The target was prefoldin subunit 1 from Rhodosorus marinus.

Target sequence: MSKLDKATVDQVMELGNRVNEIRRHLSQITMQLQNAERERAIARLSLNHLDQLPETTNTFKPVGKMFVLEDKEGLKQQLNESMKQSAEDSAAKASLRDQFVAKLKENEAQVEELTAQLQKQSDGSSSK

Starting nanobody, numbered sequentially along the chain: EVQLVESGGGLVQAGGSLRLSCVASGISSNALLYAWYRQPPGNERDWVATIPTSMTMYADSVKGRFTVSRDNAKNTLYLQMNSLEPEDTATYYCWDVQHSIWGQGTLVTVSS

Predicted complex (target, then binder):
């Protein structure tokens, strides 16, 4: 029990903290990617509905001498620009997610290796 | 409201060095994760580095040349860029990954 290498124990604990931190960030990034995909799907449906509207639906009644709403082509442009920015943001997040996945695998392999060393120390302390 | 402001970009000769700063404010001043990205002219944004935590990581193309650091008292994130090459020419962005907030970017031009 008290014969385990303190440096190896401290290293395992430090790596464990890194693994937990990476997992928290991956969970958050994954949720953000899923939410962005959902928002883009809604925007695609909205574009489809706008394409099916008659041209006359772009005309809104004036309030005094002012127009109240943006026409169909303006709304389509805004949706397309928003979807493009959302897709670029998601690509950046996906790239970072992939880097964290690689880092997680590396740290998990190190934890397994060091834990195996500790097992040998525990077994060895009771031998010959 | 502006939450991240990059600065320190400019023109530098190949082999030179430059330090970029990113000042975080508001909700971004306490974000759990930041990153540096860069966008070469006519290309997509590429990941460069995470900000210094237990998970500091660098893209292979910048390892050994770029270093990230953080001054918590100033809410400022740094990217130290050494041994710059013309291929490092890009607009550099800091990113609050937790809140999905980008800075406005700072242009770095590396001449040969």
């Amino acid at each position: 029990m008290s014969k385990l290498d303190k440096a190896t124990v401290d290293q395992v604990m430090e790596l464990g903290n890194r693994v937990n931190e990476i997992r928290r960030h991956l969970s958050q990034i994954t949720m953000q990617l899923q939410n962005a995909e959902r928002e883009r799907a809604i925007a695609r449906l909205s574009l489809n509905h706008l394409d099916q509207l008659p041209e006359t639906t772009n005309t809104f009644k004036p309030v005094g001498k002012m127009f109240v709403l943006e026409d169909k082509e303006g709304l389509k442009q805004q949706l397309n620009e928003s979807m493009k920015q959302s897709a670029e943001d998601s690509a950046a997040k996906a790239s970072l997610r992939d880097q964290f996945v690689a880092k997680l695998k590396e740290n998990e392999a190190q934890v397994e290796e060091l834990t195996a060393q500790l097992q040998k120390q525990s077994d060895g302390s009771s031998s010959k | 409201e502006v939450q991240l402001v990059e600065s320190g970009g400019g023109l530098v000769q190949a082999g030179g060095s430059l330090r970029l700063s990113c000042v975080a404010s508001g909700i971004s001043s306490n974000a759990l994760l930041y990153a540096w990205y860069r966008q070469p002219p006519g290309n997509e944004r590429d990941w460069v580095a995470t900000i210094p935590t237990s998970m500091t990581m660098y893209a292979d193309s910048v390892k050994g040349r770029f270093t990230v650091s953080r001054d918590n008292a100033k809410n400022t994130l740094y990217l130290q860029m050494n041994s710059l090459e013309p291929e490092d020419t890009a607009t550099y962005y800091c990113w609050d990954v937790q809140h999905s907030i980008w800075g406005q970017g700072t242009l770095v031009t590396v001449s040969s």

All structures and outcomes described here came from computation, and none was measured.

## Mutant 1: M55I and Q98N

The swaps M55I in CDR2 and Q98N in CDR3 raised predicted affinity, and this mutant became the running best. M55 had packed against target I22, whereas the branched isoleucine also reached R18, E21 and F100. The shorter N98 kept a backbone hydrogen bond to target Q32 and added packing and a hydrogen bond with Q28. Either swap could have supplied the gain.

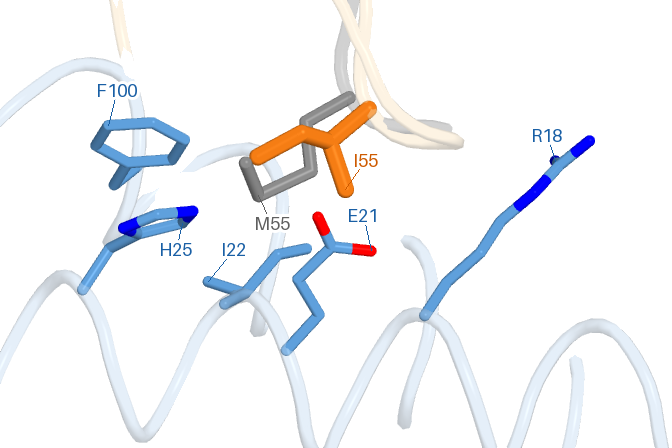
M55I beside target R18, E21, I22, H25 and F100, with the old side chain gray, the new one orange and target residues blue. These views use one predicted model apiece and draw its polar contacts as dashes; the discussion ignores those that don't recur across predictions.

## Mutant 2: V97A

The V97A variant, changed in CDR3, looked like a far worse binder in the predictions. Valine had packed against target L96, while alanine only grazed Q32 and K93. New contacts from binder W95 to target D89 and L96 did not compensate, suggesting that position 97 needed more hydrophobic bulk than a methyl group. The swap was dropped.

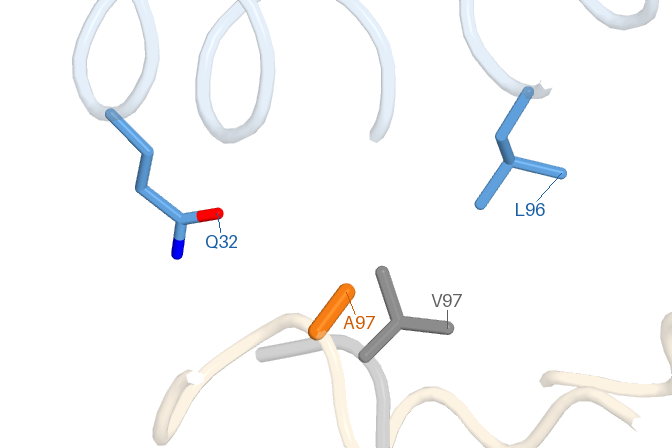
V97A with target Q32 and L96.

## Mutant 3: W95F

With W95F in CDR3, predicted affinity rose, giving a new running best. Tryptophan had packed against target A92 and K93, and phenylalanine kept only K93. However, binder V97 gained packing with target I29 and a backbone hydrogen bond to Q32. The smaller ring may have let the loop settle more closely.

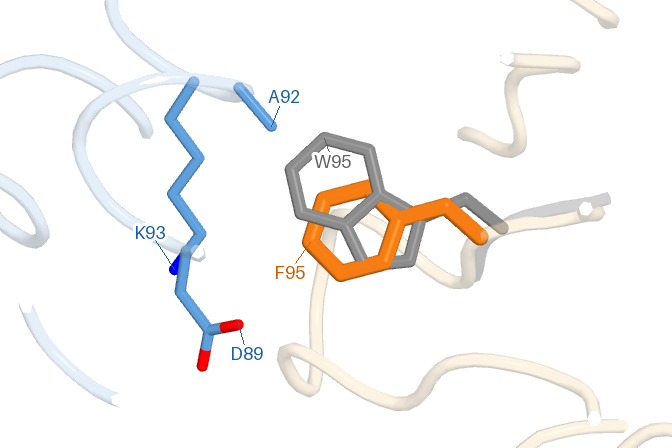
W95F with target D89, A92 and K93.

## Mutant 4: S28I

Under S28I in CDR1, computed affinity held steady, and the swap was not kept. Neither side chain made lasting contact with the target. Small rearrangements elsewhere, including binder V97 trading its backbone hydrogen bond from target Q32 to K93, had no evident net effect.

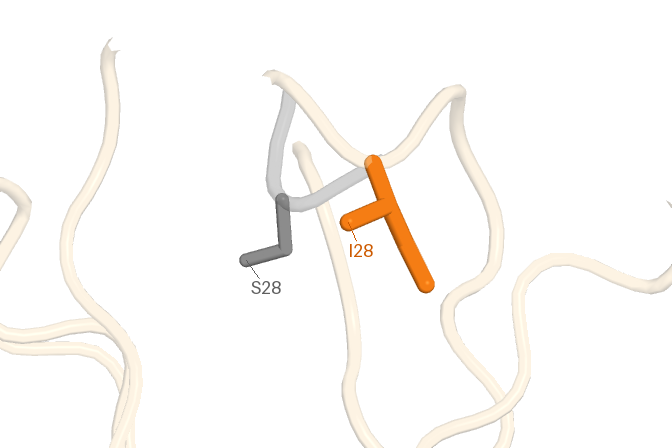
S28I, with the old binder laid onto the new pose and no target residue near enough to draw.

## Mutant 5: L33K and N98Y

L33K in CDR1 and N98Y in CDR3 severely undermined the predicted interaction and were discarded. L33 had packed against target H25 and F100, and N98 had hydrogen-bonded to Q28 and Q32. The mutant could not be placed reliably, so its contacts were unknown. A charge at a hydrophobic contact or an oversized ring at 98 could have been responsible.

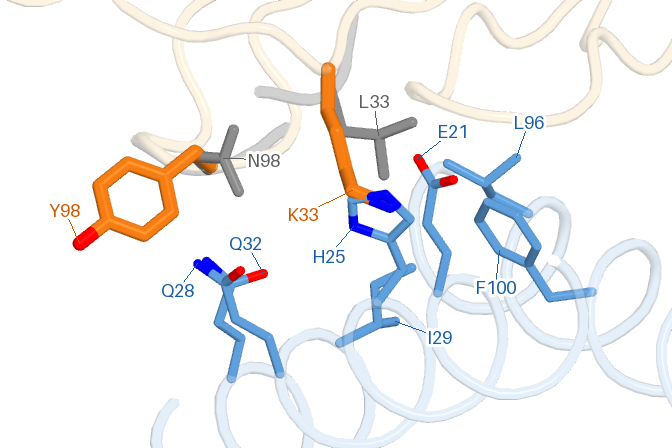
L33K and N98Y laid onto the earlier design's pose, near target H25, Q28, Q32 and F100.

## Mutant 6: V97Y

Computationally, the binder carrying V97Y compared unfavorably with the running best and was set aside. Tyrosine retained valine's packing against target I29 and L96 and added K93 and F100. Yet the backbone hydrogen bond to Q32 disappeared, and binder L33 lost target F100. The large ring probably gained its contacts at a neighbor's expense.

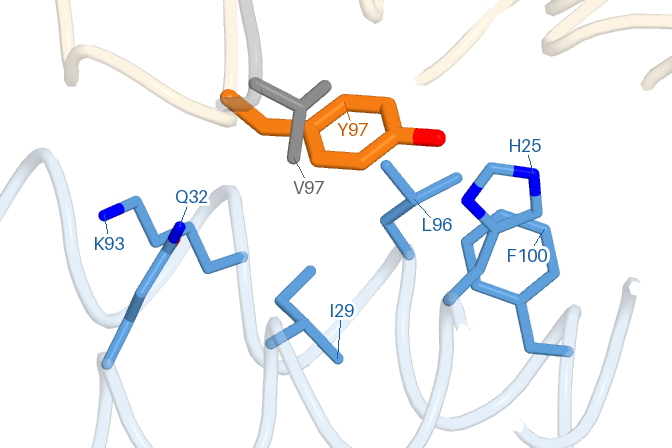
V97Y with target I29, Q32, K93, L96 and F100.

## Mutant 7: L33Y, T50V and S54W

Combining L33Y with the CDR2 swaps T50V and S54W sent predicted affinity sharply down, and none was kept. L33 had packed against target H25 and F100, T50 had brushed L96 and F100, and S54 had hydrogen-bonded to E21. No dependable pose emerged. Two added aromatic rings may have crowded the interface, but no single swap could be blamed.

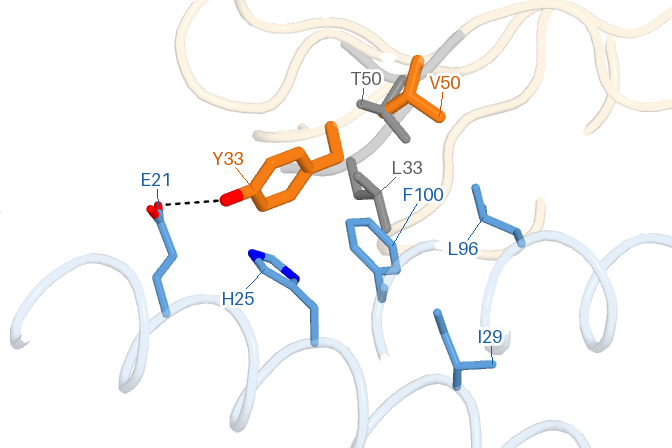
L33Y and T50V with target E21, H25, L96 and F100.

## Mutant 8: S54D and M57W

The variant with S54D and M57W, both in CDR2, was predicted to be a far worse binder and was rejected. Aspartate replaced serine's hydrogen bond to target E21 with a negative charge close to that acidic residue. Tryptophan kept methionine's contacts with target F100 and K103 but exchanged Q99 for I22. Charge repulsion and altered packing were both plausible costs.

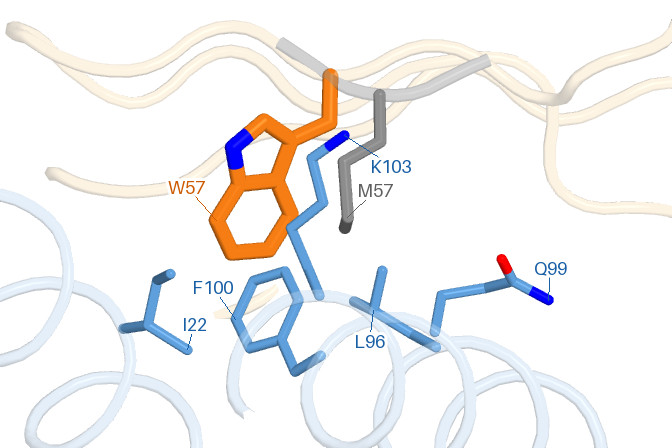
M57W with target I22, Q99, F100 and K103.

## Mutant 9: L32Q and V97L

For L32Q in CDR1 together with V97L, predicted affinity fell, and the running best stood. Binder L32 had only skimmed target H25, and glutamine made no steady contact. L97 still packed against target I29 and L96 but lacked the backbone hydrogen bond to Q32. Binder N98 gained a backbone hydrogen bond to target Q28, while binder T53 lost its bond to E21. Leucine may have fitted less well than valine, although L32Q clouded the comparison.

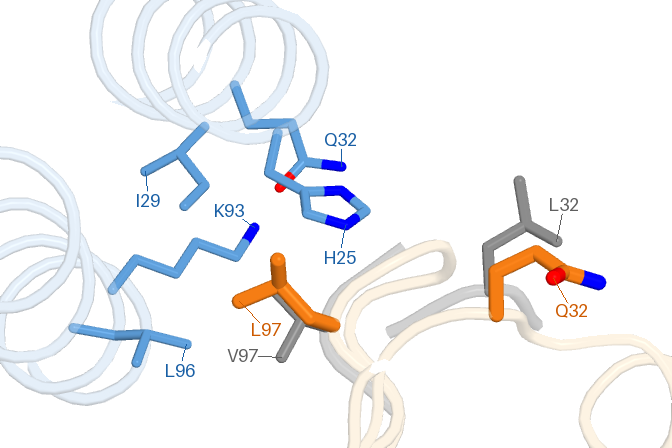
V97L and L32Q with target H25, I29, Q32 and L96.

## Mutant 10: N98S and S100Y

Under the CDR3 swaps N98S and S100Y, computed affinity went down steeply, and both were abandoned. Binder N98 had hydrogen-bonded to target Q28 and Q32, and binder S100 to K93. Changing both may have disturbed the loop's polar anchors, but the pose was too uncertain to show how.

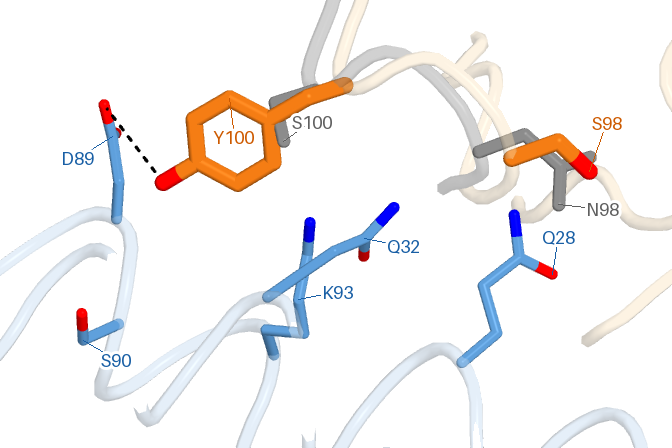
S100Y and N98S with target Q28, Q32, D89 and K93.

## Mutant 11: F95W and N98S

F95W and N98S weakened the modelled interaction and were not retained. Tryptophan regained target A92 alongside K93, although mutant 3 had already favored phenylalanine here. Serine kept the backbone hydrogen bond to target Q32 but lost the bond to Q28, perhaps being too short. Since N98S allowed a pose here, S100Y probably contributed to the larger loss in mutant 10.

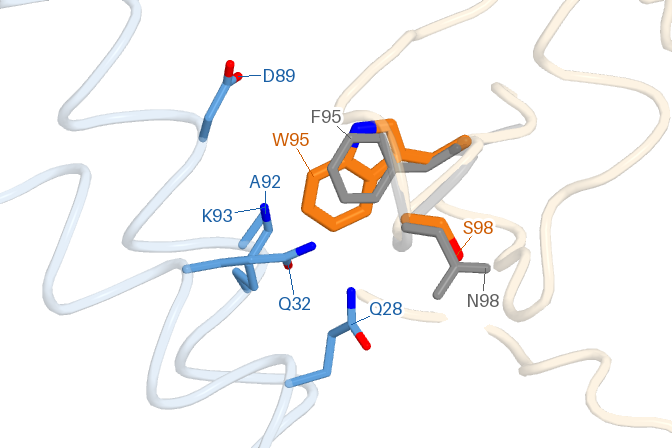
F95W and N98S with target Q28, Q32, A92 and K93.

## Mutant 12: V97T

In the model, the binder carrying V97T bound less favorably than the running best, which stayed in place. Threonine still packed against target L96 but lost I29 and the backbone hydrogen bond to Q32. Because it resembles valine with a hydroxyl replacing one methyl, the result suggested that this site needed nonpolar character as well as suitable size.

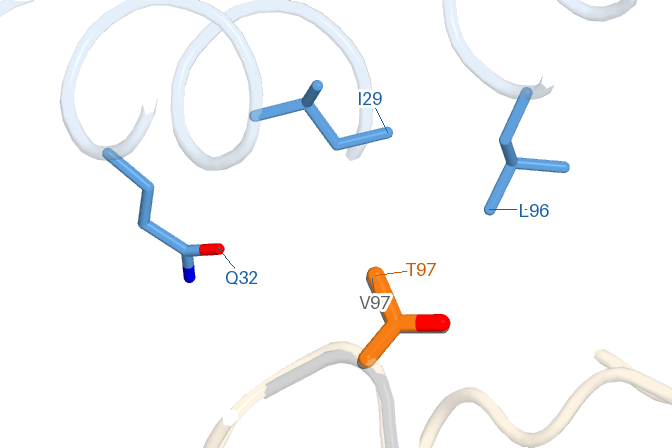
V97T with target I29, Q32 and L96.

## Mutant 13: L33Y and S54H

L33Y with S54H lowered predicted affinity, and the pair was dropped. Tyrosine added target L96 to leucine's contacts with H25 and F100, but binder V97 lost its hold on I29 and Q32. Histidine replaced serine's side-chain hydrogen bond to target E21 with packing and a backbone bond. As in mutant 6, a larger ring may have displaced a useful neighbor, though neither swap was tested alone.

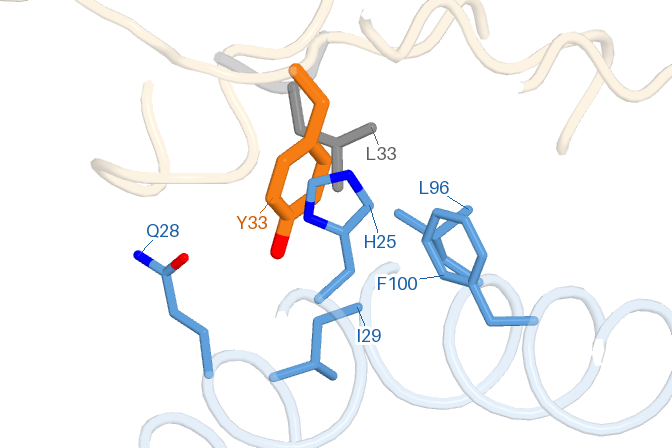
L33Y with target H25, I29, L96 and F100.

## Mutant 14: S54N and S100A

The variant with S54N and S100A looked like a worse binder in the predictions and was not carried forward. Asparagine preserved the hydrogen bond to target E21, but binder T53 lost its own. Alanine, lacking serine's hydroxyl, gave up the hydrogen bond to target K93 and made only glancing contact with it and Q32. Either lost bond could have mattered.

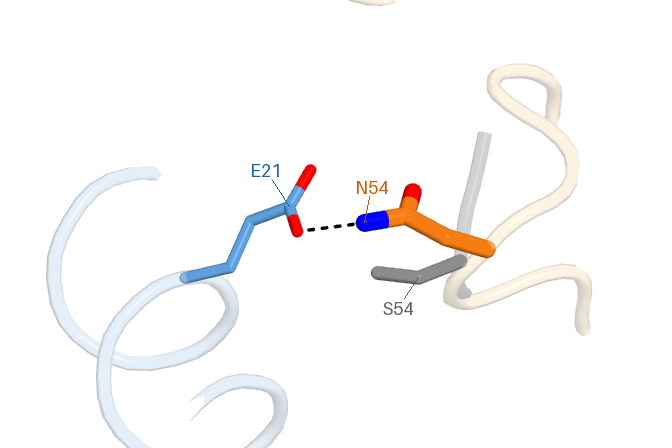
S54N with target E21.

## Mutant 15: P52A, N98H and H99N

With P52A in CDR2 and N98H and H99N in CDR3, predicted affinity rose, and this mutant became the running best. Asparagine at 98 had bonded to target Q28 and Q32. Histidine, whose ring can both pack and hydrogen-bond, bonded to H25 and Q32 and lay against H25, Q28 and I29. Binder position 52 remained marginal, and 99 stayed out of steady contact.

Elsewhere, binder T50 gained target L96, and V97 lost its backbone bond to Q32. Binder T53 switched to a backbone bond with E21 and S54 added one, perhaps because removing proline freed the loop. H98 changed the contacts most visibly, but the credit belonged to the three swaps together.

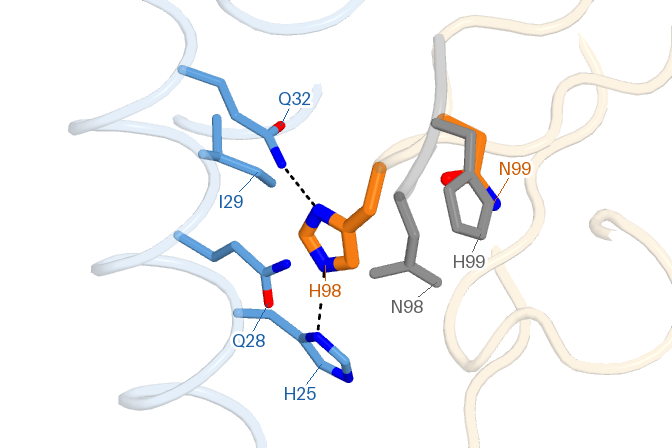
N98H and H99N with target H25, Q28, I29 and Q32.

## Mutant 16: T53R, S54D and T56W

Under the CDR2 swaps T53R, S54D and T56W, computed affinity stayed about level, and the running best was retained. R53 kept the backbone hydrogen bond to target E21, and W56, like threonine, hardly met K103. D54 lost serine's side-chain bond and placed a like charge near target E21, but had backbone bonds to both E21 and R18. The adjacent arginine may have offset that charge. Aspartate at 54 therefore did not always bring the heavy loss seen in mutant 8.

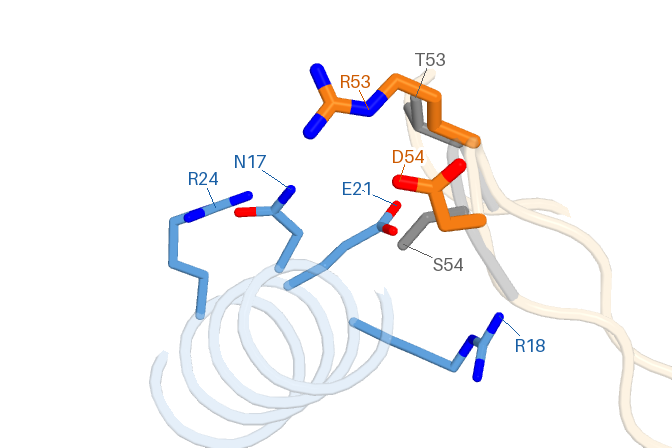
S54D and T53R with target R18, E21 and R24.

## The final design

Mutant 15 was the best overall, with a confidently modelled interface and far better predicted binding than the start. Relative to the starting nanobody, it carried P52A, M55I, W95F, Q98H and H99N.

Final sequence: EVQLVESGGGLVQAGGSLRLSCVASGISSNALLYAWYRQPPGNERDWVATIATSITMYADSVKGRFTVSRDNAKNTLYLQMNSLEPEDTATYYCFDVHNSIWGQGTLVTVSS

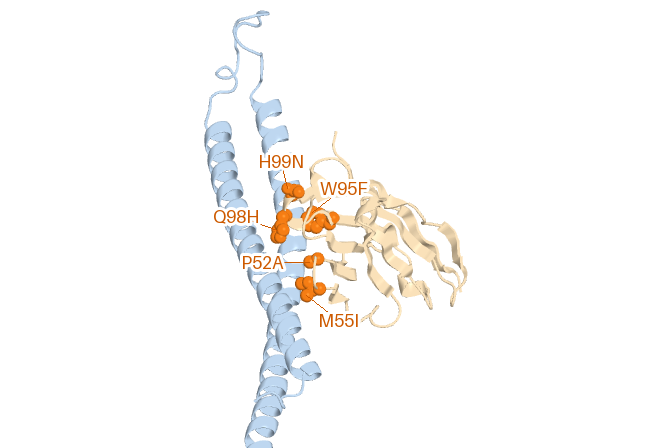
The final complex, with the target pale blue, the binder pale orange and the changed side chains as orange spheres.

The predictions favored moderately sized hydrophobic side chains against the target's helices. Valine at binder position 97, against target I29 and L96, outperformed smaller, larger and more polar replacements, and phenylalanine at 95, against K93, beat tryptophan. The best design also placed L33 on target H25 and F100, I55 on E21 and I22, and M57 on Q99, F100 and K103. Framework residues Y37, W47 and W102, never varied, covered target D89, A92, L96 and Q99.

Around this packing, the predictions favored hydrogen bonders: binder H98 toward target H25 and Q32, and small hydroxyl side chains at 54 and 100 toward E21 and K93. These preferences were less certain because they came from combined swaps. The changes to avoid were replacing V97 and, more tentatively, putting lysine at 33, large aromatic rings at 33, 54, 57, 98 or 100, or an uncompensated negative charge beside target E21. Fit appeared to matter more than additional contact.